# Side-chain replacements in a minibinder against a DUF551 domain-containing protein

The target was a DUF551 domain-containing protein, and the sequence used may represent a single domain of it.

Target sequence: MSNGINKEIVLHCLKSASDFHDEICEECPMYSKCDHTWKSKVYERALELIENQWIPVKERVPLFAGCAVLAILENAYGQRKVEKIFTGYGYGKRWYCNNKCIDMEKWKVIAWMPLPEAYGGGQ

Starting binder, 83 residues: SMFNKTRNKLKSILKKAKALLKKVRAARGGPGMKELKKQYDALAKEFDKTEDESMKLSDDDESRLFKLVMKIHVEMGRIQILL

Computed backbone of the complex, before any changes:
Amino acid sequence: MSNGINKEIVLHCLKSASDFHDEICEECPMYSKCDHTWKSKVYERALELIENQWIPVKERVPLFAGCAVLAILENAYGQRKVEKIFTGYGYGKRWYCNNKCIDMEKWKVIAWMPLPEAYGGGQ
Amino acid sequence: SMFNKTRNKLKSILKKAKALLKKVRAARGGPGMKELKKQYDALAKEFDKTEDESMKLSDDDESRLFKLVMKIHVEMGRIQILL
């Protein structure tokens, strides 16, 4: 459940905690309203963001064709691997790895995420 | 060879997909969209069968067709959004 707390606020709060410096908290829009209950909600939101990093294909598949994503593949023995794969049109009907269609009887795509930004590629 | 036959089918499918995309863009919201949907469905079936054929090729042959296959996926996706 999204509780509406903005990711930027969550990151701001976590950065303050990690630096052991409360000066960052004084810049927070919620400084005057911050209490134990608010902090608890921020941490719950942070856990949601971390736990939902991977998007289960059961929830949704990428809505773009021919684009690369990172995916978790699982075999019949429960073994998992992470691969860079490509989507086809039809959104989840076919997936491609190493320039070949994935044999979905052997490997199932169970979750995906957008490719991370390239190192140093912020503009 | 089966590679050459599959490649030629994929080249034909790509040409059909590009032509169909032009028709769908021109017809946007107008009469004839139902017929274009039928053409899309037929082309999708043809492509699906041809992809099954390509999966029976050797790994190297399938890999050599990858860019062509992905081009078709992009065109078909562009049509799908407009239908």
């Amino acid at each position: 459940m999204s509780n509406g707390i903005n990711k930027e606020i969550v990151l701001h709060c976590l950065k303050s905690a990690s630096d052991f410096h409360d000066e960052i908290c004084e810049e927070c829009p919620m400084y005057s309203k911050c209490d134990h209950t608010w902090k608890s909600k921020v941490y719950e939101r942070a856990l949601e963001l971390i736990e939902n990093q991977w998007i289960p294909v059961k929830e949704r598949v990428p809505l773009f064709a021919g684009c690369a994503v990172l995916a978790i593949l699982e075999n019949a023995y429960g073994q998992r691997k992470v691969e860079k794969i490509f989507t086809g049109y039809g959104y989840g009907k076919r997936w491609y790895c190493n320039n070949k269609c994935i044999d979905m009887e052997k490997w199932k795509v169970i979750a995906w995420m957008p490719l991370p930004e390239a190192y140093g590629g912020g503009q | 060879s089966m590679f050459n036959k599959t490649r030629n089918k994929l080249k034909s499918i790509l040409k059909k997909a590009k032509a169909l995309l032009k028709k769908v863009r021109a017809a946007r919201g107008g009469p004839g969209m139902k017929e274009l949907k039928k053409q899309y469905d037929a082309l999708a079936k043809e492509f699906d069968k041809t992809e099954d054929e390509s999966m029976k090729l050797s790994d190297d042959d399938e890999s050599r067709l990858f860019k062509l296959v992905m081009k078709i996926h992009v065109e078909m996706g562009r049509i799908q959004i407009l239908l």

The site consisted mostly of loops, with a few strand residues. It included the target's aromatic F86, Y89, Y91 and Y96, its basic K93, R94 and K100, and its stretch from L63 to G66. The binder faced it with helices 2 and 3.

All structures and outcomes here are a model's predictions, and none was measured. Each round made one replacement in the reference, meaning the best design up to that point.

## 1. F66S

Binder F66, on helix 3, lay against target F86, Y96 and N99. When F66S was put into the binder, predicted affinity fell, and the starting design remained the reference. Serine reached only N99, and some contacts between helix 2 and target R94 also disappeared. Losing the ring's packing against the target's aromatics was the likely cost.

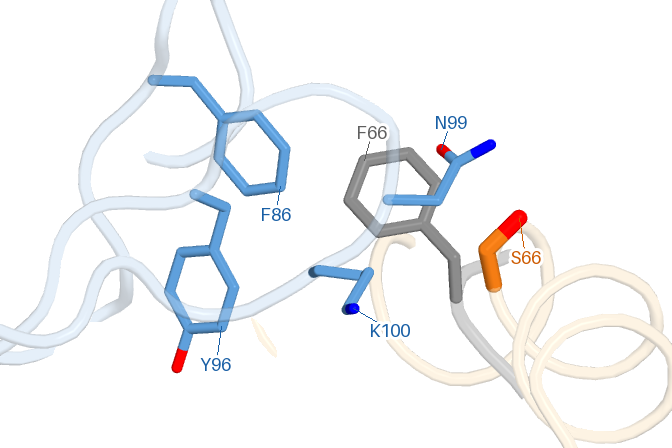
F66S beside target F86, Y96, N99 and K100, with the old side chain in gray, the new one in orange and target residues in blue. Dashes in these pictures mark polar contacts in a single prediction; a bond that most other predictions lack is treated as absent in the text.

## 2. E62G

On helix 3, binder E62 rested on target K100 and hydrogen-bonded to the backbone of C101. For E62G, the computed call was weaker binding than the reference. Glycine kept no lasting contact, while binder D48 lost its bonds to target R94 and binder V69 left target Y96. The glutamate probably anchored this loop, and glycine may also have loosened the helix.

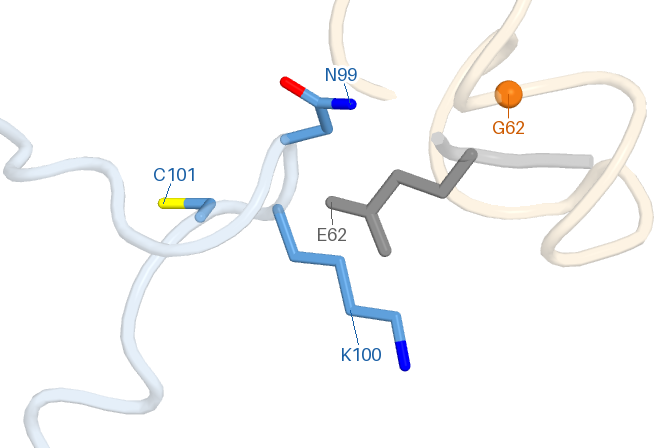
E62G with target N99, K100 and C101.

## 3. F66L

Leucine replaced the binder ring that met target F86, Y96 and N99. With F66L included, the binder was predicted to underperform the reference by a wide margin. It could not be placed reliably on the target, so its contacts were unknown. A branched aliphatic group may be a poor substitute for a flat ring here, even though both are hydrophobic.

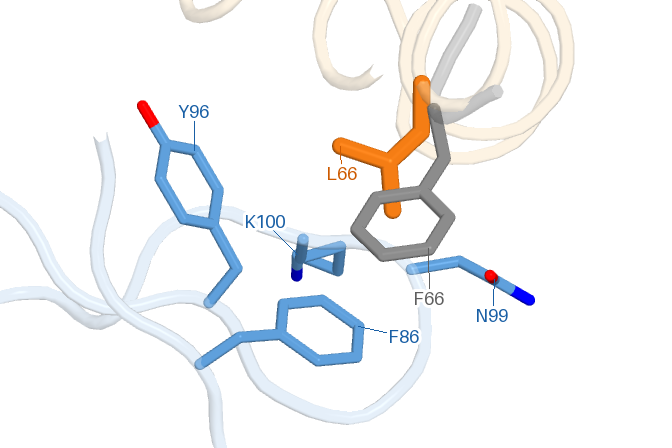
F66L with target F86, Y96, N99 and K100.

## 4. M55K

Binder M55, on helix 2, touched target C101. The M55K change seemed to do nothing to predicted binding and was not kept. Lysine still touched C101, although its positive charge came close to target R94. Its long hydrocarbon stem probably stood in for methionine.

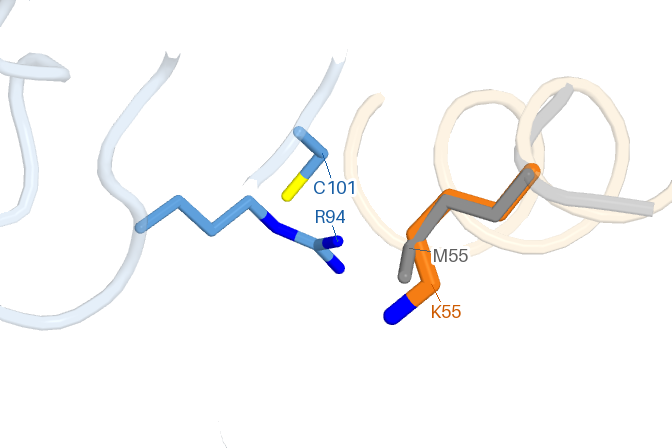
M55K near target R94 and C101.

## 5. F66R

Arginine brought a positive charge to where binder F66 had met target F86, Y96 and N99. As a result of F66R, modelled affinity was lost. No dependable arrangement of the complex emerged, but a flexible, charged side chain plausibly suited this largely aromatic patch less well than phenylalanine.

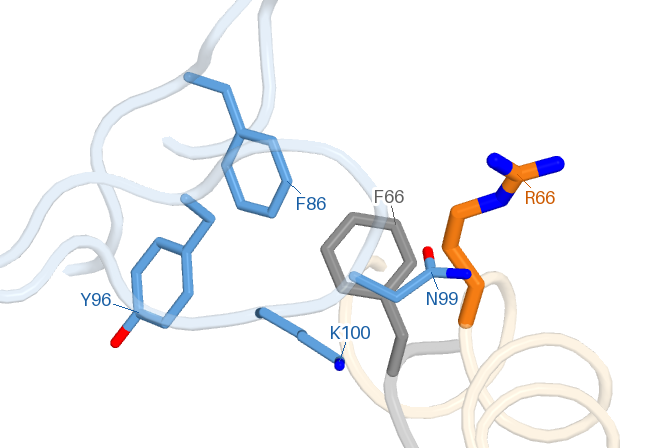
F66R beside target F86, Y96, N99 and K100.

## 6. D48I

Binder D48, on helix 2, formed salt bridges with target K93 and R94, plus a backbone hydrogen bond to R94. The prediction for D48I was that binding went down. The resulting complex was too uncertain for contacts to be read. Isoleucine's side chain cannot hydrogen-bond, which may have been a drawback beside these basic residues.

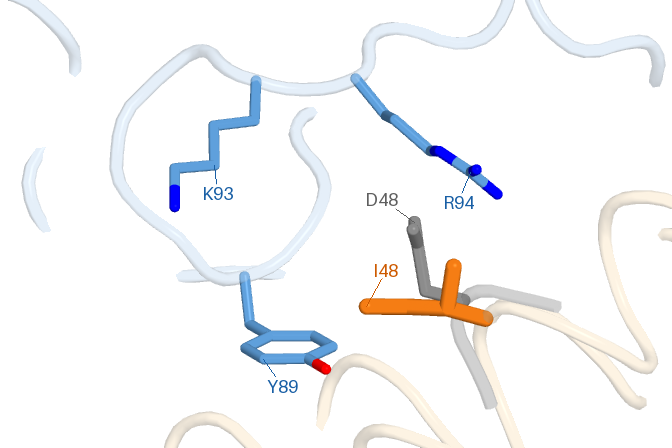
D48I with target Y89, K93 and R94.

## 7. Q80H

Near the end of helix 3, binder Q80 leaned on target Y91. When Q80H went in, predicted affinity held, and the reference stayed as it was. Histidine lay against the same tyrosine, so its ring apparently offered nothing beyond what glutamine supplied.

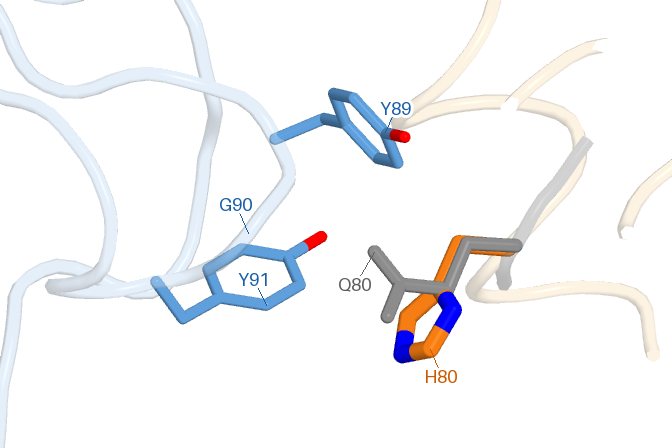
Q80H beside target Y89, G90 and Y91.

## 8. S63D

Binder S63, on helix 3, hydrogen-bonded to target N99. For S63D, computed binding was essentially unchanged, and serine stayed. Aspartate preserved the bond and added packing against N99. Elsewhere the binder gained contacts with target Y89 and Y91 but lost some with R94, and these shifts may have cancelled out.

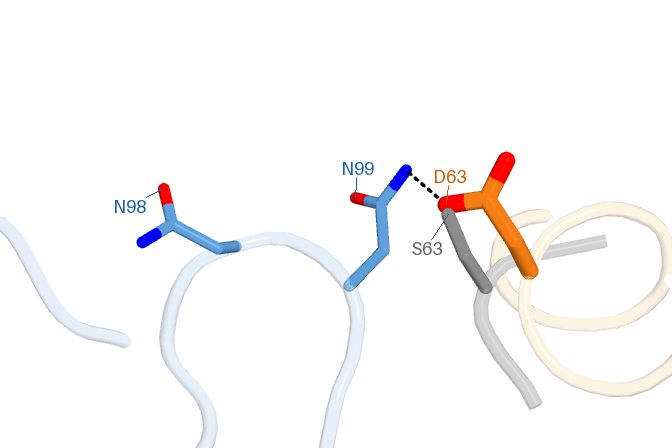
S63D near target N98 and N99.

## 9. A44P

Binder A44, on helix 2, only grazed target Y89. With A44P included, the binder was expected to track the reference closely, and the replacement was not adopted. Proline sat more fully against Y89, which also gained a hydrogen bond to binder D48. Proline's tendency to strain a helix may have offset any benefit.

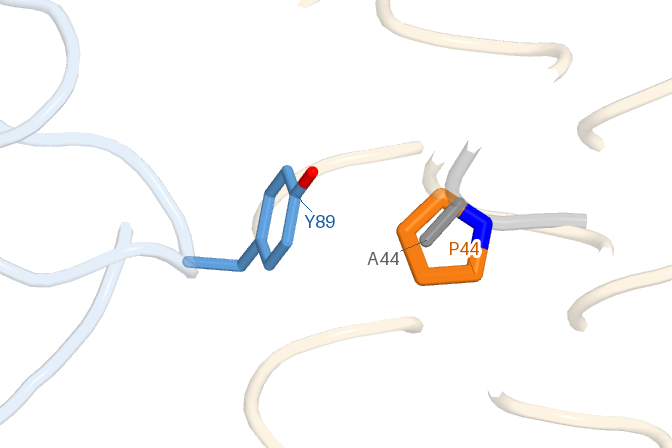
A44P next to target Y89.

## 10. D48S

Serine replaced the binder aspartate that paired with target K93 and R94. The D48S change seemed to make no difference to modelled binding, so D48 remained. The salt bridges were gone, but serine hydrogen-bonded to R94. Set beside the isoleucine result, this suggested that a small polar group mattered more here than a negative charge.

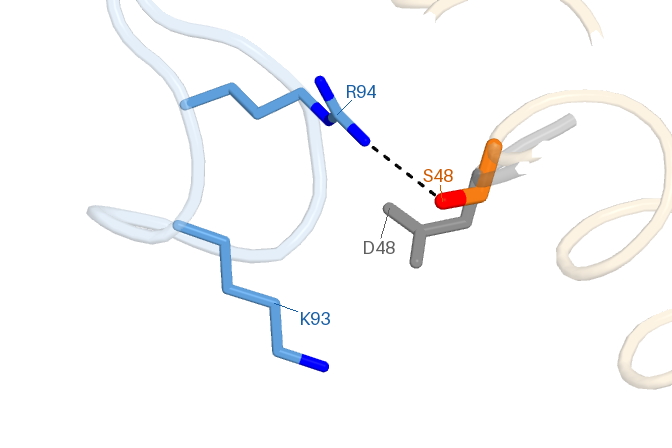
D48S with target K93 and R94.

## 11. F66E

Glutamate took the place of binder F66 against target F86, Y96 and N99. As a result of F66E, a great deal of predicted affinity was lost. The binder's placement was unreliable, leaving no contacts to interpret. Removing the ring and pressing a carboxylate toward aromatic side chains would both plausibly be costly.

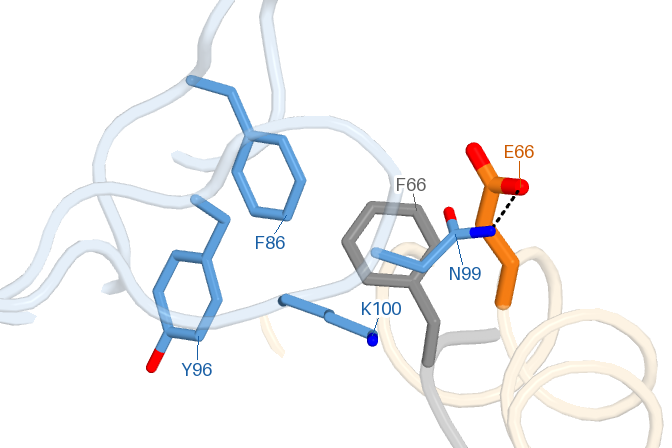
F66E near target F86, Y96, N99 and K100.

## 12. D48L

This round put leucine at binder D48, the salt-bridge partner of target K93 and R94. The computed call for D48L was that binding dropped. Leucine lay against R94 without any polar bond, and binder E51 gained packing on target Y96. As with isoleucine, a nonpolar side chain apparently could not replace a hydrogen-bonding partner for the arginine.

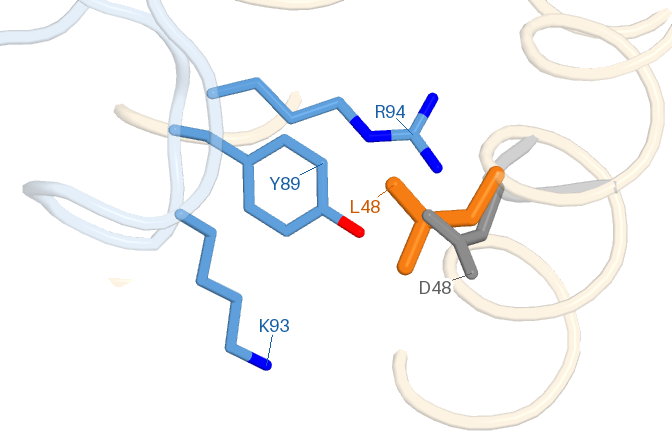
D48L beside target Y89, K93 and R94.

## 13. Q80M

Binder Q80, which touched target Y91, became methionine. With Q80M in place, predicted affinity stayed level, and the starting design was still the reference. Methionine reached target Y89 as well as Y91. The added contact did not show in the outcome, suggesting a tolerant position.

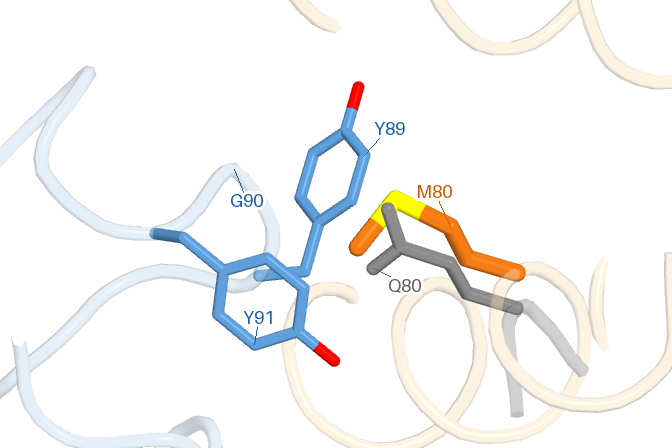
Q80M with target Y89, G90 and Y91.

## 14. G77F

Binder G77, on helix 3, had no side chain and made only glancing contact with target Y89. For G77F, predicted binding was greatly improved, and this design became the reference.

The new ring packed against target L63, F64 and A65, a hydrophobic loop segment outside the starting interface, as well as Y89. Binder M55 also picked up target D103. Covering this extra nonpolar surface probably drove the gain, and replacing glycine may also have steadied the helix.

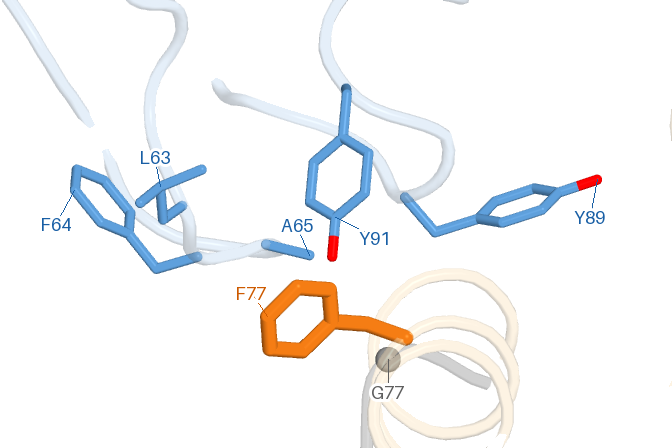
G77F with target L63, F64, A65, Y89 and Y91.

## 15. H73N

Binder H73, on helix 3, sat against target G88, Y89 and Y96, hydrogen-bonding to Y96 and the backbone of Y89. With H73N included, the binder was predicted to outbind the reference, so N73 was carried forward alongside F77.

Asparagine kept those hydrogen bonds and the packing on G88 and Y96. Neither it nor binder F77 now pressed on target Y89, while binder E51 settled against target Y96. The smaller amide may have made the same bonds with less crowding, although the contacts alone did not explain the gain.

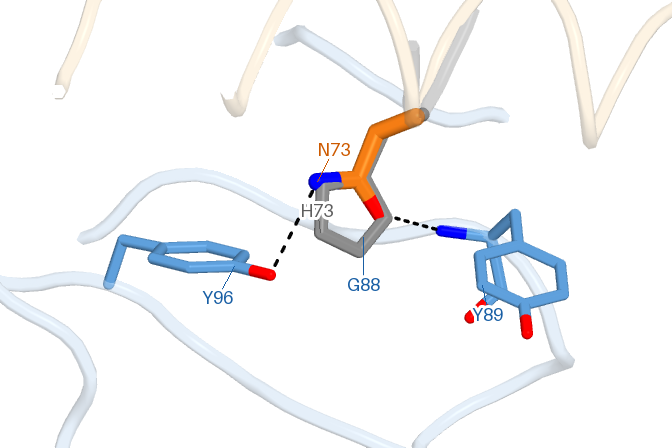
H73N beside target G88, Y89 and Y96.

## 16. E51D

Binder E51, on helix 2, lay against target R94 and Y96, with a salt bridge to the former and a hydrogen bond to the latter. The E51D change seemed to hurt predicted binding and was dropped.

Aspartate kept all these interactions, but its neighbours shifted. Binder D48 lost its backbone bond to R94 and binder M55 left target D103, while new bonds formed to target Y89 and K93. The shorter side chain may have drawn helix 2 into a less favorable position.

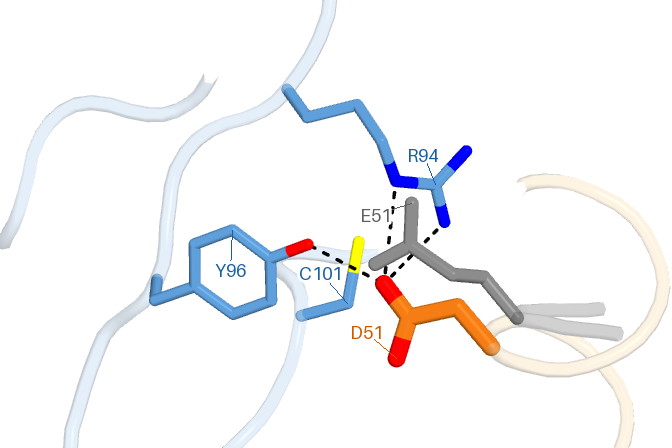
E51D with target R94, Y96 and C101.

## 17. D59E

Early in helix 3, binder D59 touched target K100 and formed a salt bridge with it. As a result of D59E, modelled affinity was neither gained nor lost, and D59 was retained. Glutamate kept the packing without the salt bridge, which implied that this charge pair contributed little.

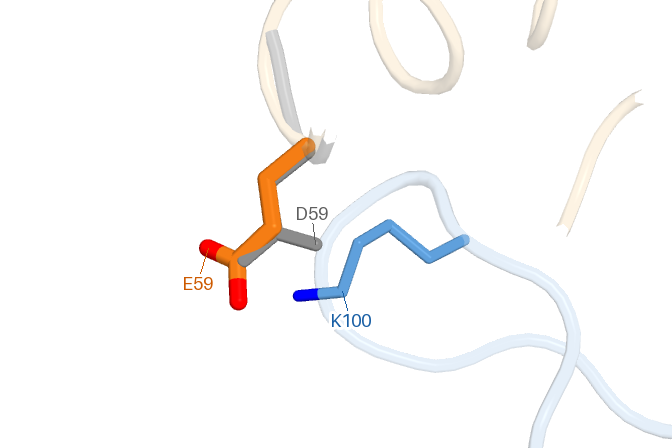
D59E next to target K100.

## 18. E51R

Arginine reversed the charge of binder E51, the partner of target R94 and Y96. The prediction for E51R was that binding went sharply down. Arginine touched target R94, Y96 and C101, but the salt bridge and hydrogen bond vanished, as did binder D48's backbone bond to R94. Exchanging attraction to R94 for repulsion was the likely cause.

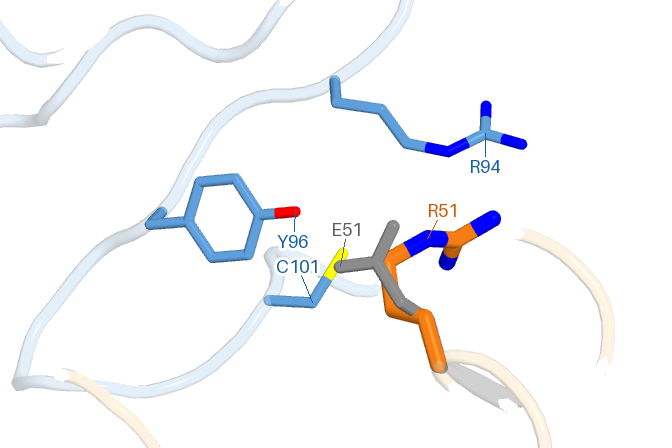
E51R near target R94, Y96 and C101.

## 19. Y40F

Binder Y40, on helix 2, rested against target Y89. When Y40F was introduced, predicted affinity held steady, and the reference kept its tyrosine. Phenylalanine made the same contact, so the hydroxyl appeared dispensable.

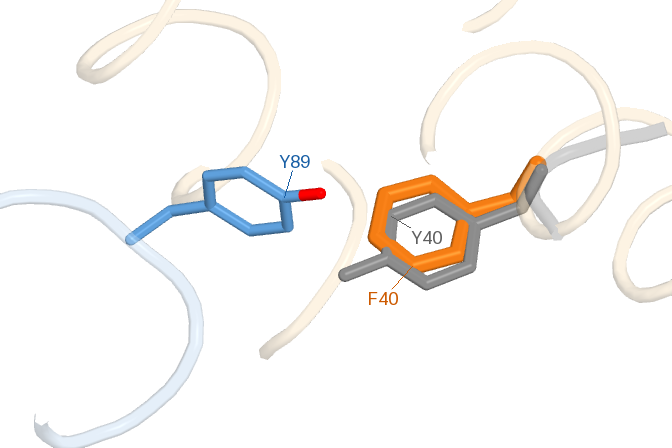
Y40F beside target Y89.

## What the target wants from a binder

The best design carried G77F and H73N and was predicted to bind far better than the start, with a confidently modelled interface.

Final sequence: SMFNKTRNKLKSILKKAKALLKKVRAARGGPGMKELKKQYDALAKEFDKTEDESMKLSDDDESRLFKLVMKINVEMFRIQILL

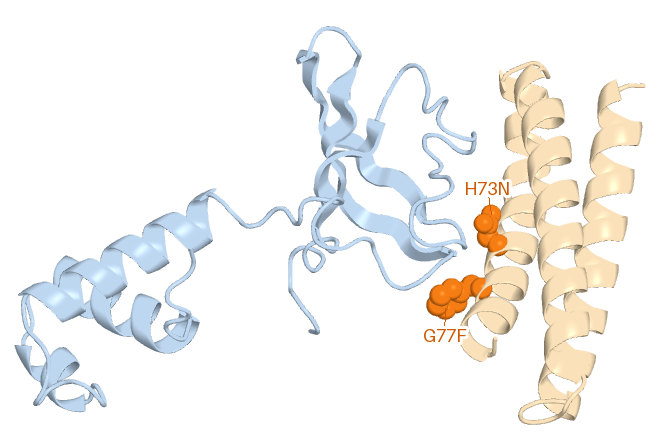
The whole final complex, with the target in pale blue, the binder in pale orange and the side chains from G77F and H73N as orange spheres.

On helix 3, the predictions favored phenylalanine at binder position 66, against target F86, Y96 and N99, and at position 77, against target L63, F64 and A65. Between them, they preferred asparagine to histidine at 73 for bonding to target Y96 and the Y89 backbone. Glutamate at binder position 62, reaching the backbone of target C101, was favored over glycine.

On helix 2, they favored polar partners for target R94: a full-length glutamate at binder position 51, and a small hydrogen-bonding residue, aspartate or serine, at 48. Binder positions 40, 44, 55, 59, 63 and 80 tolerated the replacements tried without clear benefit.

The changes to avoid, according to these predictions, were giving up the ring at binder position 66, even for leucine, having glycine at 62 or 77, placing a branched hydrophobic residue at 48, and shortening E51 or, worse, reversing its charge.